# Antibody changes against a YCII-related domain-containing protein

Target, a YCII-related domain-containing protein: MPLFAAIGLDHPPHAMDRRDANRDAHRAYVWDNDASIRFVGVMLDDDDNQCGSFYIFEADSADDVHAWLDKEPFVQSGVYKDLVVRRFMTGKNLIPEHDWTIRADKTGEQCS

Starting antibody Fv, numbered sequentially along each chain: VH: QVQLQQPGAELVQPGTSVRLSCKASGYNFSYHAIHWVKQRPGQGLEWIGEIYPKDGETNYNEKFKTKATLTVDKSSSTAYMQLSSLTSEDSAVYYCTRDLGAGGSFAYWGQGTLVTVSA VL: DIQMTQSPASLSASVGETVTITCRASGNIYGLLAWYQQKQGKSPQLLVYNAYDLIDGVPSRFSGSESGTQYSLKINSLQPEDFGSYYCQHGDINTVTFGSGTKLELK

The two are predicted to dock like this:
Amino acid sequence: MPLFAAIGLDHPPHAMDRRDANRDAHRAYVWDNDASIRFVGVMLDDDDNQCGSFYIFEADSADDVHAWLDKEPFVQSGVYKDLVVRRFMTGKNLIPEHDWTIRADKTGEQCS
Amino acid sequence: QVQLQQPGAELVQPGTSVRLSCKASGYNFSYHAIHWVKQRPGQGLEWIGEIYPKDGETNYNEKFKTKATLTVDKSSSTAYMQLSSLTSEDSAVYYCTRDLGAGGSFAYWGQGTLVTVSA
Amino acid sequence: DIQMTQSPASLSASVGETVTITCRASGNIYGLLAWYQQKQGKSPQLLVYNAYDLIDGVPSRFSGSESGTQYSLKINSLQPEDFGSYYCQHGDINTVTFGSGTKLELK
């Protein structure tokens, strides 16, 4: 099954305010709709400020990824200025060696 | 180039129903919600609701929840809005529109369909 | 739900004048506000999104600004093509609200 990378670049000046206002909805959406999710992370600038989100999906098609993103609360509330979705191939795969787990009742920081 | 095509006008009888169409082209129809907006003559814009073409999920403005029904035909890249129990209050231009891609700002508009409800 | 109060309802001005149209949100919308122009008999056209950002091709004489929950569209040095109706719009998850509109007319 294909992999897809999705990158959302935050839209200044209000992106962090929008993240704070919509964090609970975002976390609920990601946990309730995680079948295709393999990774969710927050990108940081040189001053450790949040400046984007990075997603890895495993899905049948790009259509499924875009439909997922179109309903996603950060996308809908304008956290991101730009979204980029690209089909993705792995070379050296280190993500399975990362020790973290997704659960239905989780509220972990990985889903911001 | 994203395009949303609507028929120009519909003349209808009170108490009947009408189905308005919005044919999308120039992008993947499944990627973006289609929104519908009402504008009565000389009046402002009112949001009716949205539909997600991938699975047909809808969200409605409460004011229009019993008036409008949104559907899609993915094979023809066409969104539909059915207006029921027509009255003179339903005489308006109806637009379909799509957002820029994020944040809910409507970058792409159909030309609008003028619905005239007259006996 | 967020309500948008747009003012003025109508405005008369001459070519070359500078005008300002405002929308006040009933709560925090964090700059998630757009401005549209609508000419008679035409569809609305997006001018500004994210409160500040001009759509490509929109003249730089248009600018958006924000002060608290008040949002403004400023048009410097009006041109003949700028006359028409203007609307603000806020959208959030499952909710879209337009301002009541401002009709900008040639004096």

Every structure and effect on binding described here comes from computation rather than experiment.

## Light-chain Y30F, Y49A and N50F

Q: What happens when three light-chain residues lose their polar groups?

A: Computed binding goes down sharply, so the starting design remains the baseline. There, N50 hydrogen-bonds to target H11, P12 and R18, Y49 rests on target H11, and Y30 lies against target D17 and A21. Phenylalanine cannot reproduce the asparagine's bonds, a plausible cost, but the mutant has no reliable model.

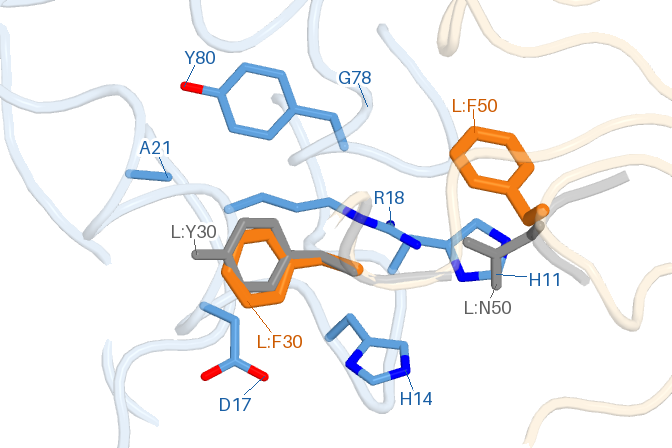
Light-chain Y30F and N50F, with old side chains in gray, new ones in orange and target residues, including H11, D17 and R18, in blue. In every panel, a dashed line is a polar contact in that particular model; the text follows the consensus of the predictions, so the two can differ.

## Heavy-chain E57D and light-chain D92N

Q: How does a shorter acid in CDR-H2 combine with a neutral amide in CDR-L3?

A: Computed binding goes up, and this mutant becomes the baseline. Heavy-chain D57 keeps the salt bridge to target K71, though it loses glutamate's packing. Light-chain N92 settles against target S77, which aspartate only grazed. Either change could be responsible.

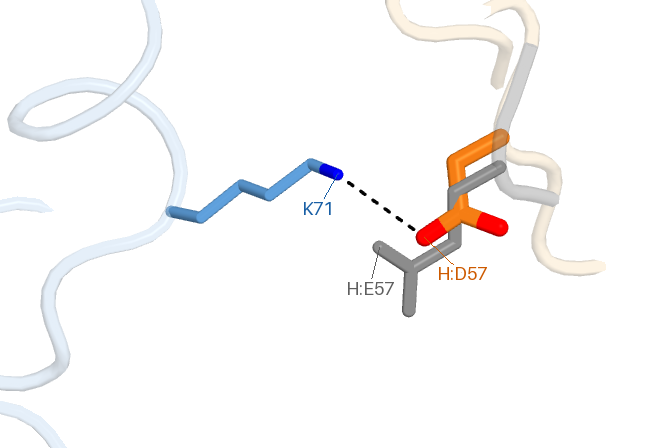
Heavy-chain E57D beside target K71.

## Heavy-chain Y31V and G104R, light-chain Y30G and D53E

Q: What if two tyrosines shrink while two other residues grow?

A: Computed binding goes down, and the baseline stays. Heavy-chain V31 trades target A62 for A67, and R104 just reaches target Q76. Light-chain E53 keeps the bond to target H11. Light-chain G30 retains its backbone bond to target R18 but loses the packing on D17 and A21, a possible cause.

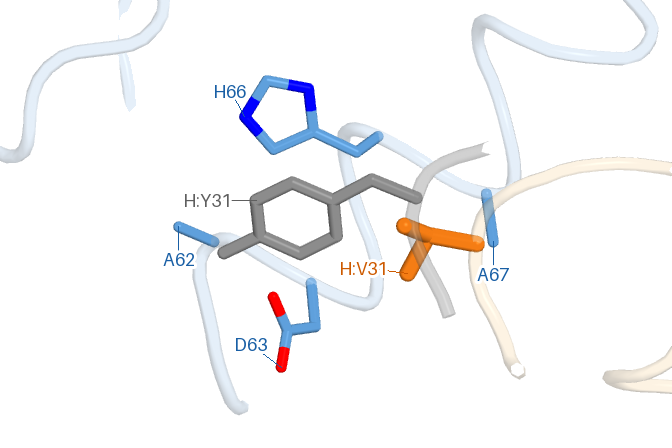
Heavy-chain Y31V near target A62, D63, H66 and A67.

## Heavy-chain Y52R, D55H and G101L, light-chain N50I

Q: What comes of changing CDR-H2, CDR-H3 and CDR-L2 together?

A: Computed binding falls steeply, and nothing is kept. The complex cannot be placed with confidence. Heavy-chain D55H removes a salt bridge to target K71, while Y52R may repel that lysine. Light-chain I50 also lacks the amide that suits target H11 and R18.

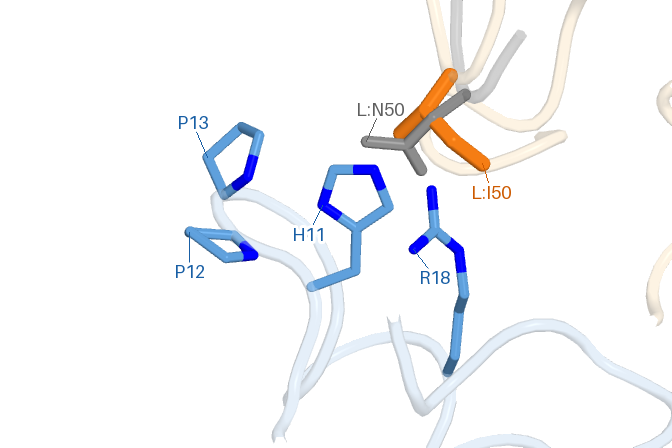
Light-chain N50I among target H11, P12, P13 and R18.

## Heavy-chain H32F, light-chain G31P and Y52K

Q: How does a mutant with a new phenylalanine, proline and lysine fare?

A: Computed binding drops far below the baseline, which stands. Before the changes, heavy-chain H32 brushes target D70, light-chain Y52 covers target P13, and the light-chain G31 backbone bonds to target R18. Proline may distort that backbone, though no dependable structure confirms it.

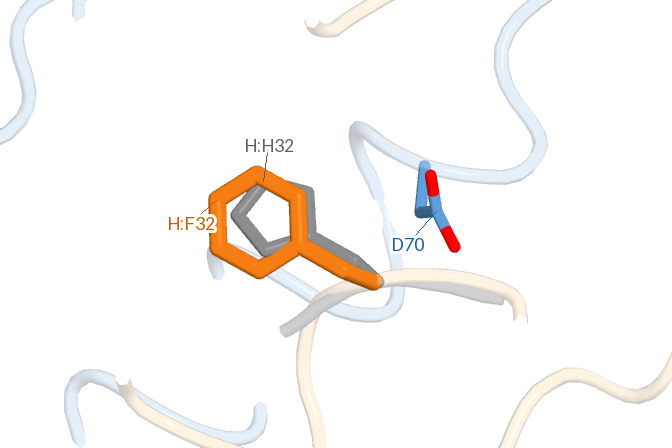
Heavy-chain H32F near target D70, overlaid on the baseline pose.

## Heavy-chain D55S, light-chain G31L and Y49H

Q: What do a CDR-H2 serine, a CDR-L1 leucine and a framework histidine do?

A: They send computed binding far down and are discarded. Serine cannot form the salt bridge to target K71, and histidine replaces a ring lying on target H11. Leucine may crowd target R18 where glycine fits. With the binding mode uncertain, these are inferences.

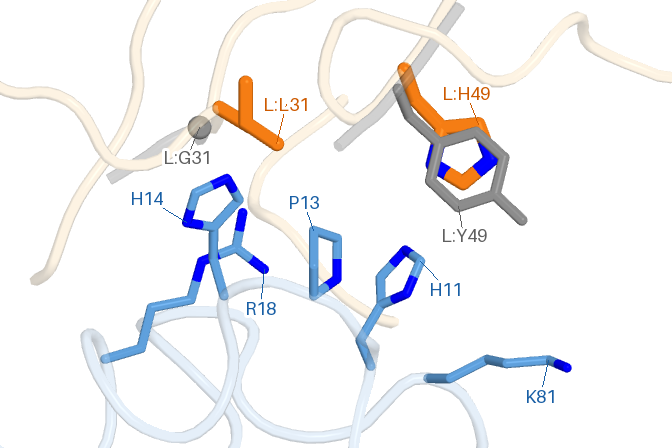
Light-chain G31L and Y49H with target H11, H14 and R18.

## Heavy-chain G101A, light-chain Y30F and Y52H

Q: What is the effect of one added methyl group and two ring swaps?

A: Computed binding goes down a long way, leaving the baseline in place. There, heavy-chain G101 skims target V75 and L83, while the light-chain tyrosines meet target D17, A21 and P13. The mutant yields no trustworthy structure, and the old contacts do not explain so large a loss.

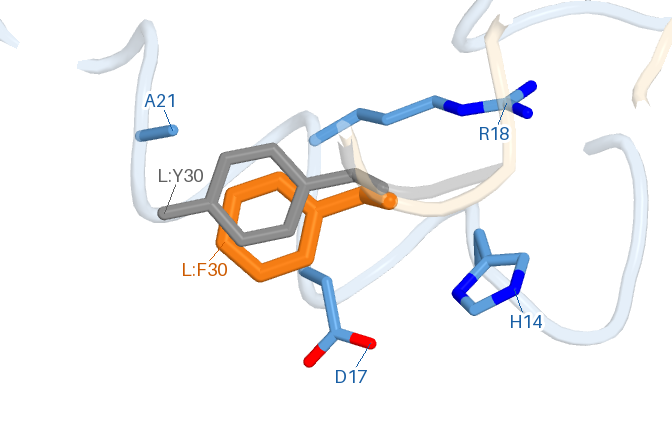
Light-chain Y30F facing target H14, D17, R18 and A21.

## Heavy-chain Y31Q and Y52D, light-chain Y30W and I93L

Q: What if four packing residues change at once?

A: Computed binding declines sharply, so the mutant is dropped. Heavy-chain Y52 lies against target D70 and K71; aspartate removes that ring and may repel D70. The other changes could disturb packing around target D63, D17 and P73, but the model is too uncertain to tell.

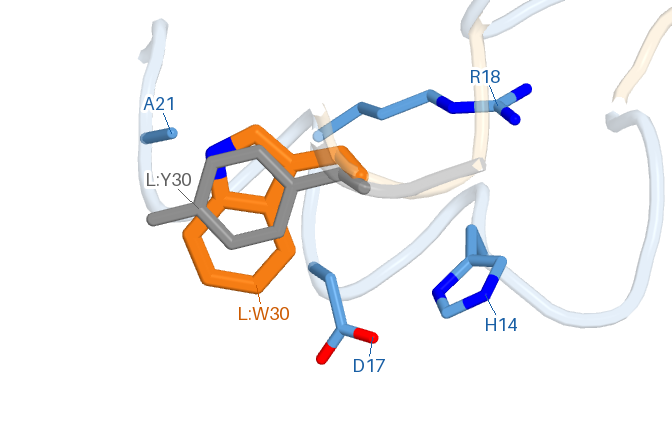
Light-chain Y30W superimposed on the baseline pose, near target D17, R18 and A21.

## Heavy-chain S30I, Y31V and G104R

Q: How do Y31V and G104R behave alongside an isoleucine in CDR-H1?

A: Computed binding rises, and all three enter the baseline. I30 lightly touches target D64 and A67, V31 keeps the packing on target D63 and H66, and R104 lies against target Q76, where glycine made no steady contact. Heavy-chain H32 gains a hydrogen bond to target D70. The earlier loss with Y31V and G104R therefore probably reflects the accompanying light-chain changes or the absence of I30.

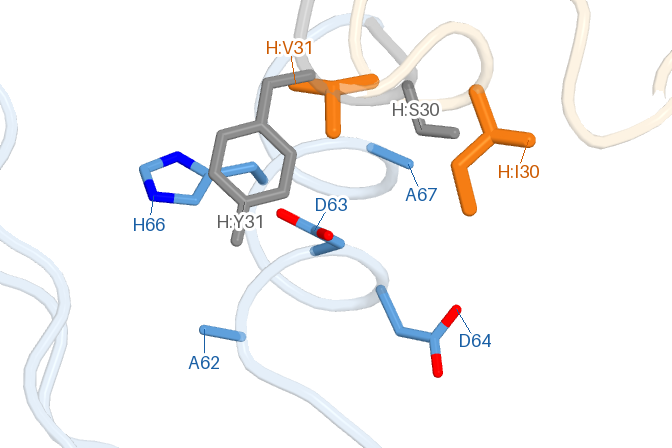
Heavy-chain S30I and Y31V along target D63, D64, H66 and A67.

## Heavy-chain I30V and R104E

Q: What follows from trimming the isoleucine and reversing the arginine's charge?

A: Computed binding goes down, so I30 and R104 stay. V30 makes no steady target contact, E104 hardly reaches target Q76, and heavy-chain H32 loses its bond to target D70. Reach may matter at both positions, though their effects cannot be separated.

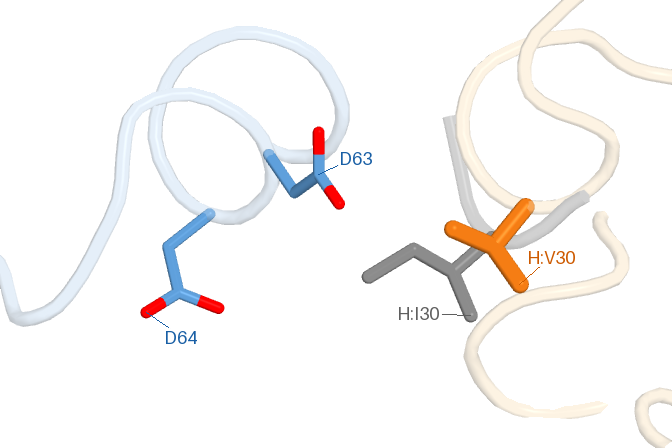
Heavy-chain I30V near target D63 and D64.

## Heavy-chain V31L, H32Y, K54W and A102Y

Q: How does the interface respond to more bulk in every heavy-chain CDR?

A: Computed binding drops steeply, and the baseline holds. L31 adds packing on target A67, but W54 gives up the salt bridge to target D64, and both tyrosines make only glancing contact. The antibody shifts, perhaps from crowding, and heavy-chain positions 32 and 33 lose their hydrogen bonds to target D70.

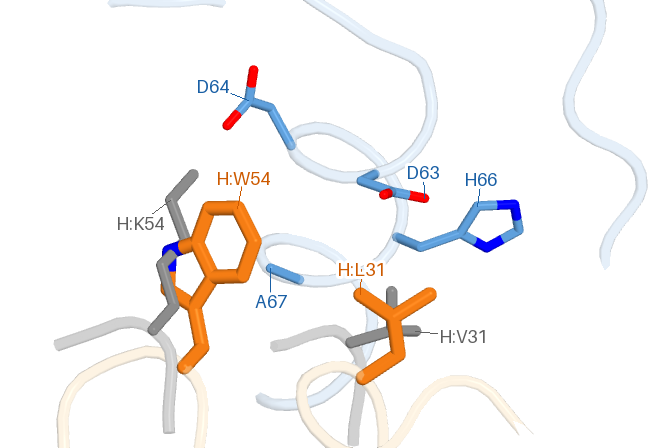
Heavy-chain V31L and K54W with target D63, D64, H66 and A67.

## Heavy-chain D55Q, G103T and R104L, light-chain D53L

Q: What if three charges disappear and a CDR-H3 glycine gains a side chain?

A: Computed binding goes down heavily, and none of the changes is retained. In the baseline, these four residues engage target K71, V75, Q76 and H11, respectively. Losing the salt bridge or straining the glycine's backbone bond could hurt, but no convincing arrangement emerges to check.

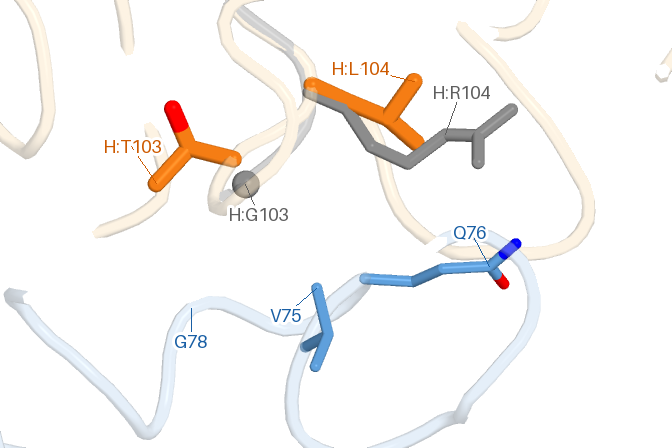
Heavy-chain G103T and R104L laid over the baseline pose, beside target V75, Q76 and G78.

## Heavy-chain N28S and A102P, light-chain I93V

Q: What does a CDR-H3 proline do together with two smaller side chains?

A: Computed binding goes up, giving a new baseline. Heavy-chain P102 presses against target strand residues K81 and L83, where alanine made only faint contact. Heavy-chain S28 preserves the hydrogen bond to target D63, and light-chain V93 keeps target P73 while releasing N22. The proline's packing plausibly contributes, but is not tested alone.

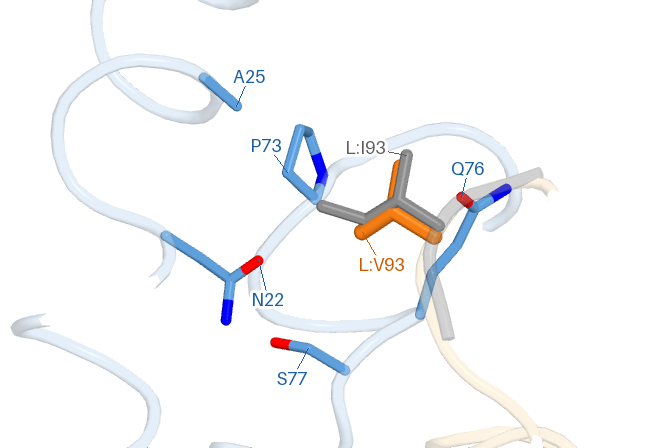
Light-chain I93V near target N22, P73 and S77.

## Heavy-chain Y52F and K54H, light-chain Y30L

Q: What results from two CDR-H2 changes and a leucine in CDR-L1?

A: Computed binding stays about level, and the baseline is unchanged. Heavy-chain F52 still covers target D70 and K71 but loses the hydrogen bond to Q76, and H54 lacks the salt bridge to target D64. Light-chain L30 exchanges packing on target H14 for R18. Gains and losses may cancel.

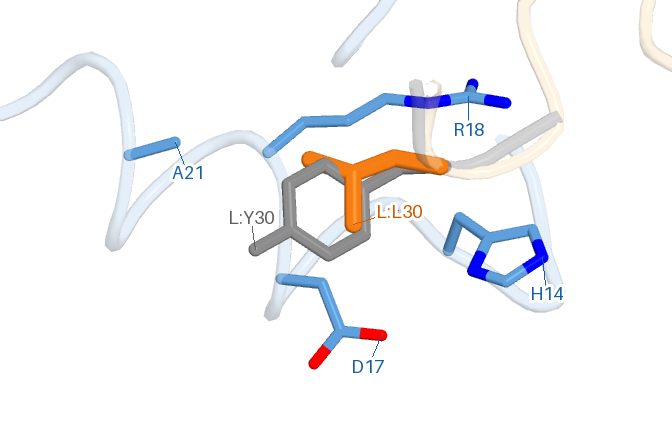
Light-chain Y30L beside target H14, D17, R18 and A21.

## Heavy-chain Y52F and L100K, light-chain Y30L and V96I

Q: What if Y52F and Y30L come with a change in each CDR3 instead?

A: Computed binding rises, and all four are carried forward. F52 and L30 repeat their contacts from the previous mutant. Heavy-chain K100 just reaches target D82, a complementary charge, where leucine had no steady contact. Light-chain position 96 still has none. Heavy-chain P102 adds packing on target V75 and Y80. The advantage could come from keeping heavy-chain K54 or from either CDR3 change.

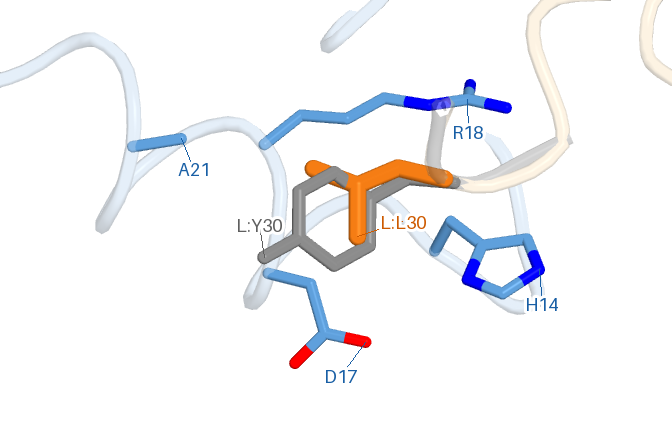
Light-chain Y30L with target H14, D17, R18 and A21.

## What this target wants from a binder

That last mutant is the best overall, with computed binding far above the start.

Final design: VH: QVQLQQPGAELVQPGTSVRLSCKASGYSFIVHAIHWVKQRPGQGLEWIGEIFPKDGDTNYNEKFKTKATLTVDKSSSTAYMQLSSLTSEDSAVYYCTRDKGPGRSFAYWGQGTLVTVSA VL: DIQMTQSPASLSASVGETVTITCRASGNILGLLAWYQQKQGKSPQLLVYNAYDLIDGVPSRFSGSESGTQYSLKINSLQPEDFGSYYCQHGNVNTITFGSGTKLELK

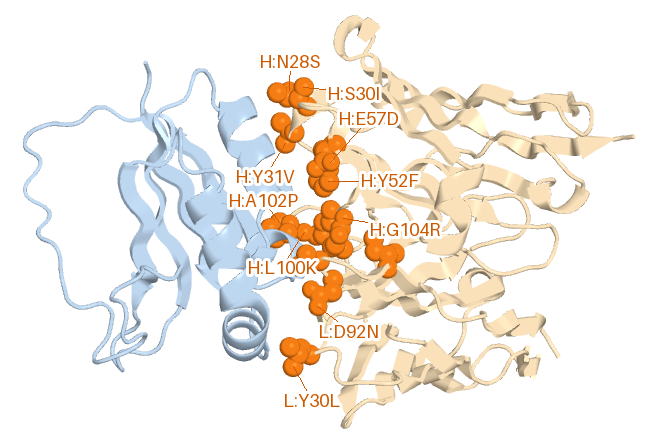
The final complex, with the target pale blue, the antibody pale orange and side chains that differ from the start as orange spheres.

Along target D63 to K71, the predictions favor complementary heavy-chain charges: K54 for target D64, and aspartates at 55 and 57 for target K71. They also favor branched hydrophobic residues at heavy-chain 30 and 31, a hydrogen-bonding side chain at 28 and an aromatic ring at 52. In CDR-H3, P102 covers target V75 and Y80 to L83, the G103 backbone bonds to target V75, and the long R104 reaches target Q76.

Around target H11 to R18, the preferred light chain offers hydrogen bonds from N50, D53 and E66, packing from L30, L32, Y49 and Y52, and glycine at 31. Light-chain N92 and V93 meet target S77 and P73.

The predictions argue against removing the salt bridges, making light-chain 50 hydrophobic, enlarging light-chain G31 or heavy-chain G101 and G103, or adding bulk to several loops at once. These changes all come in combinations, so each individual warning remains an inference.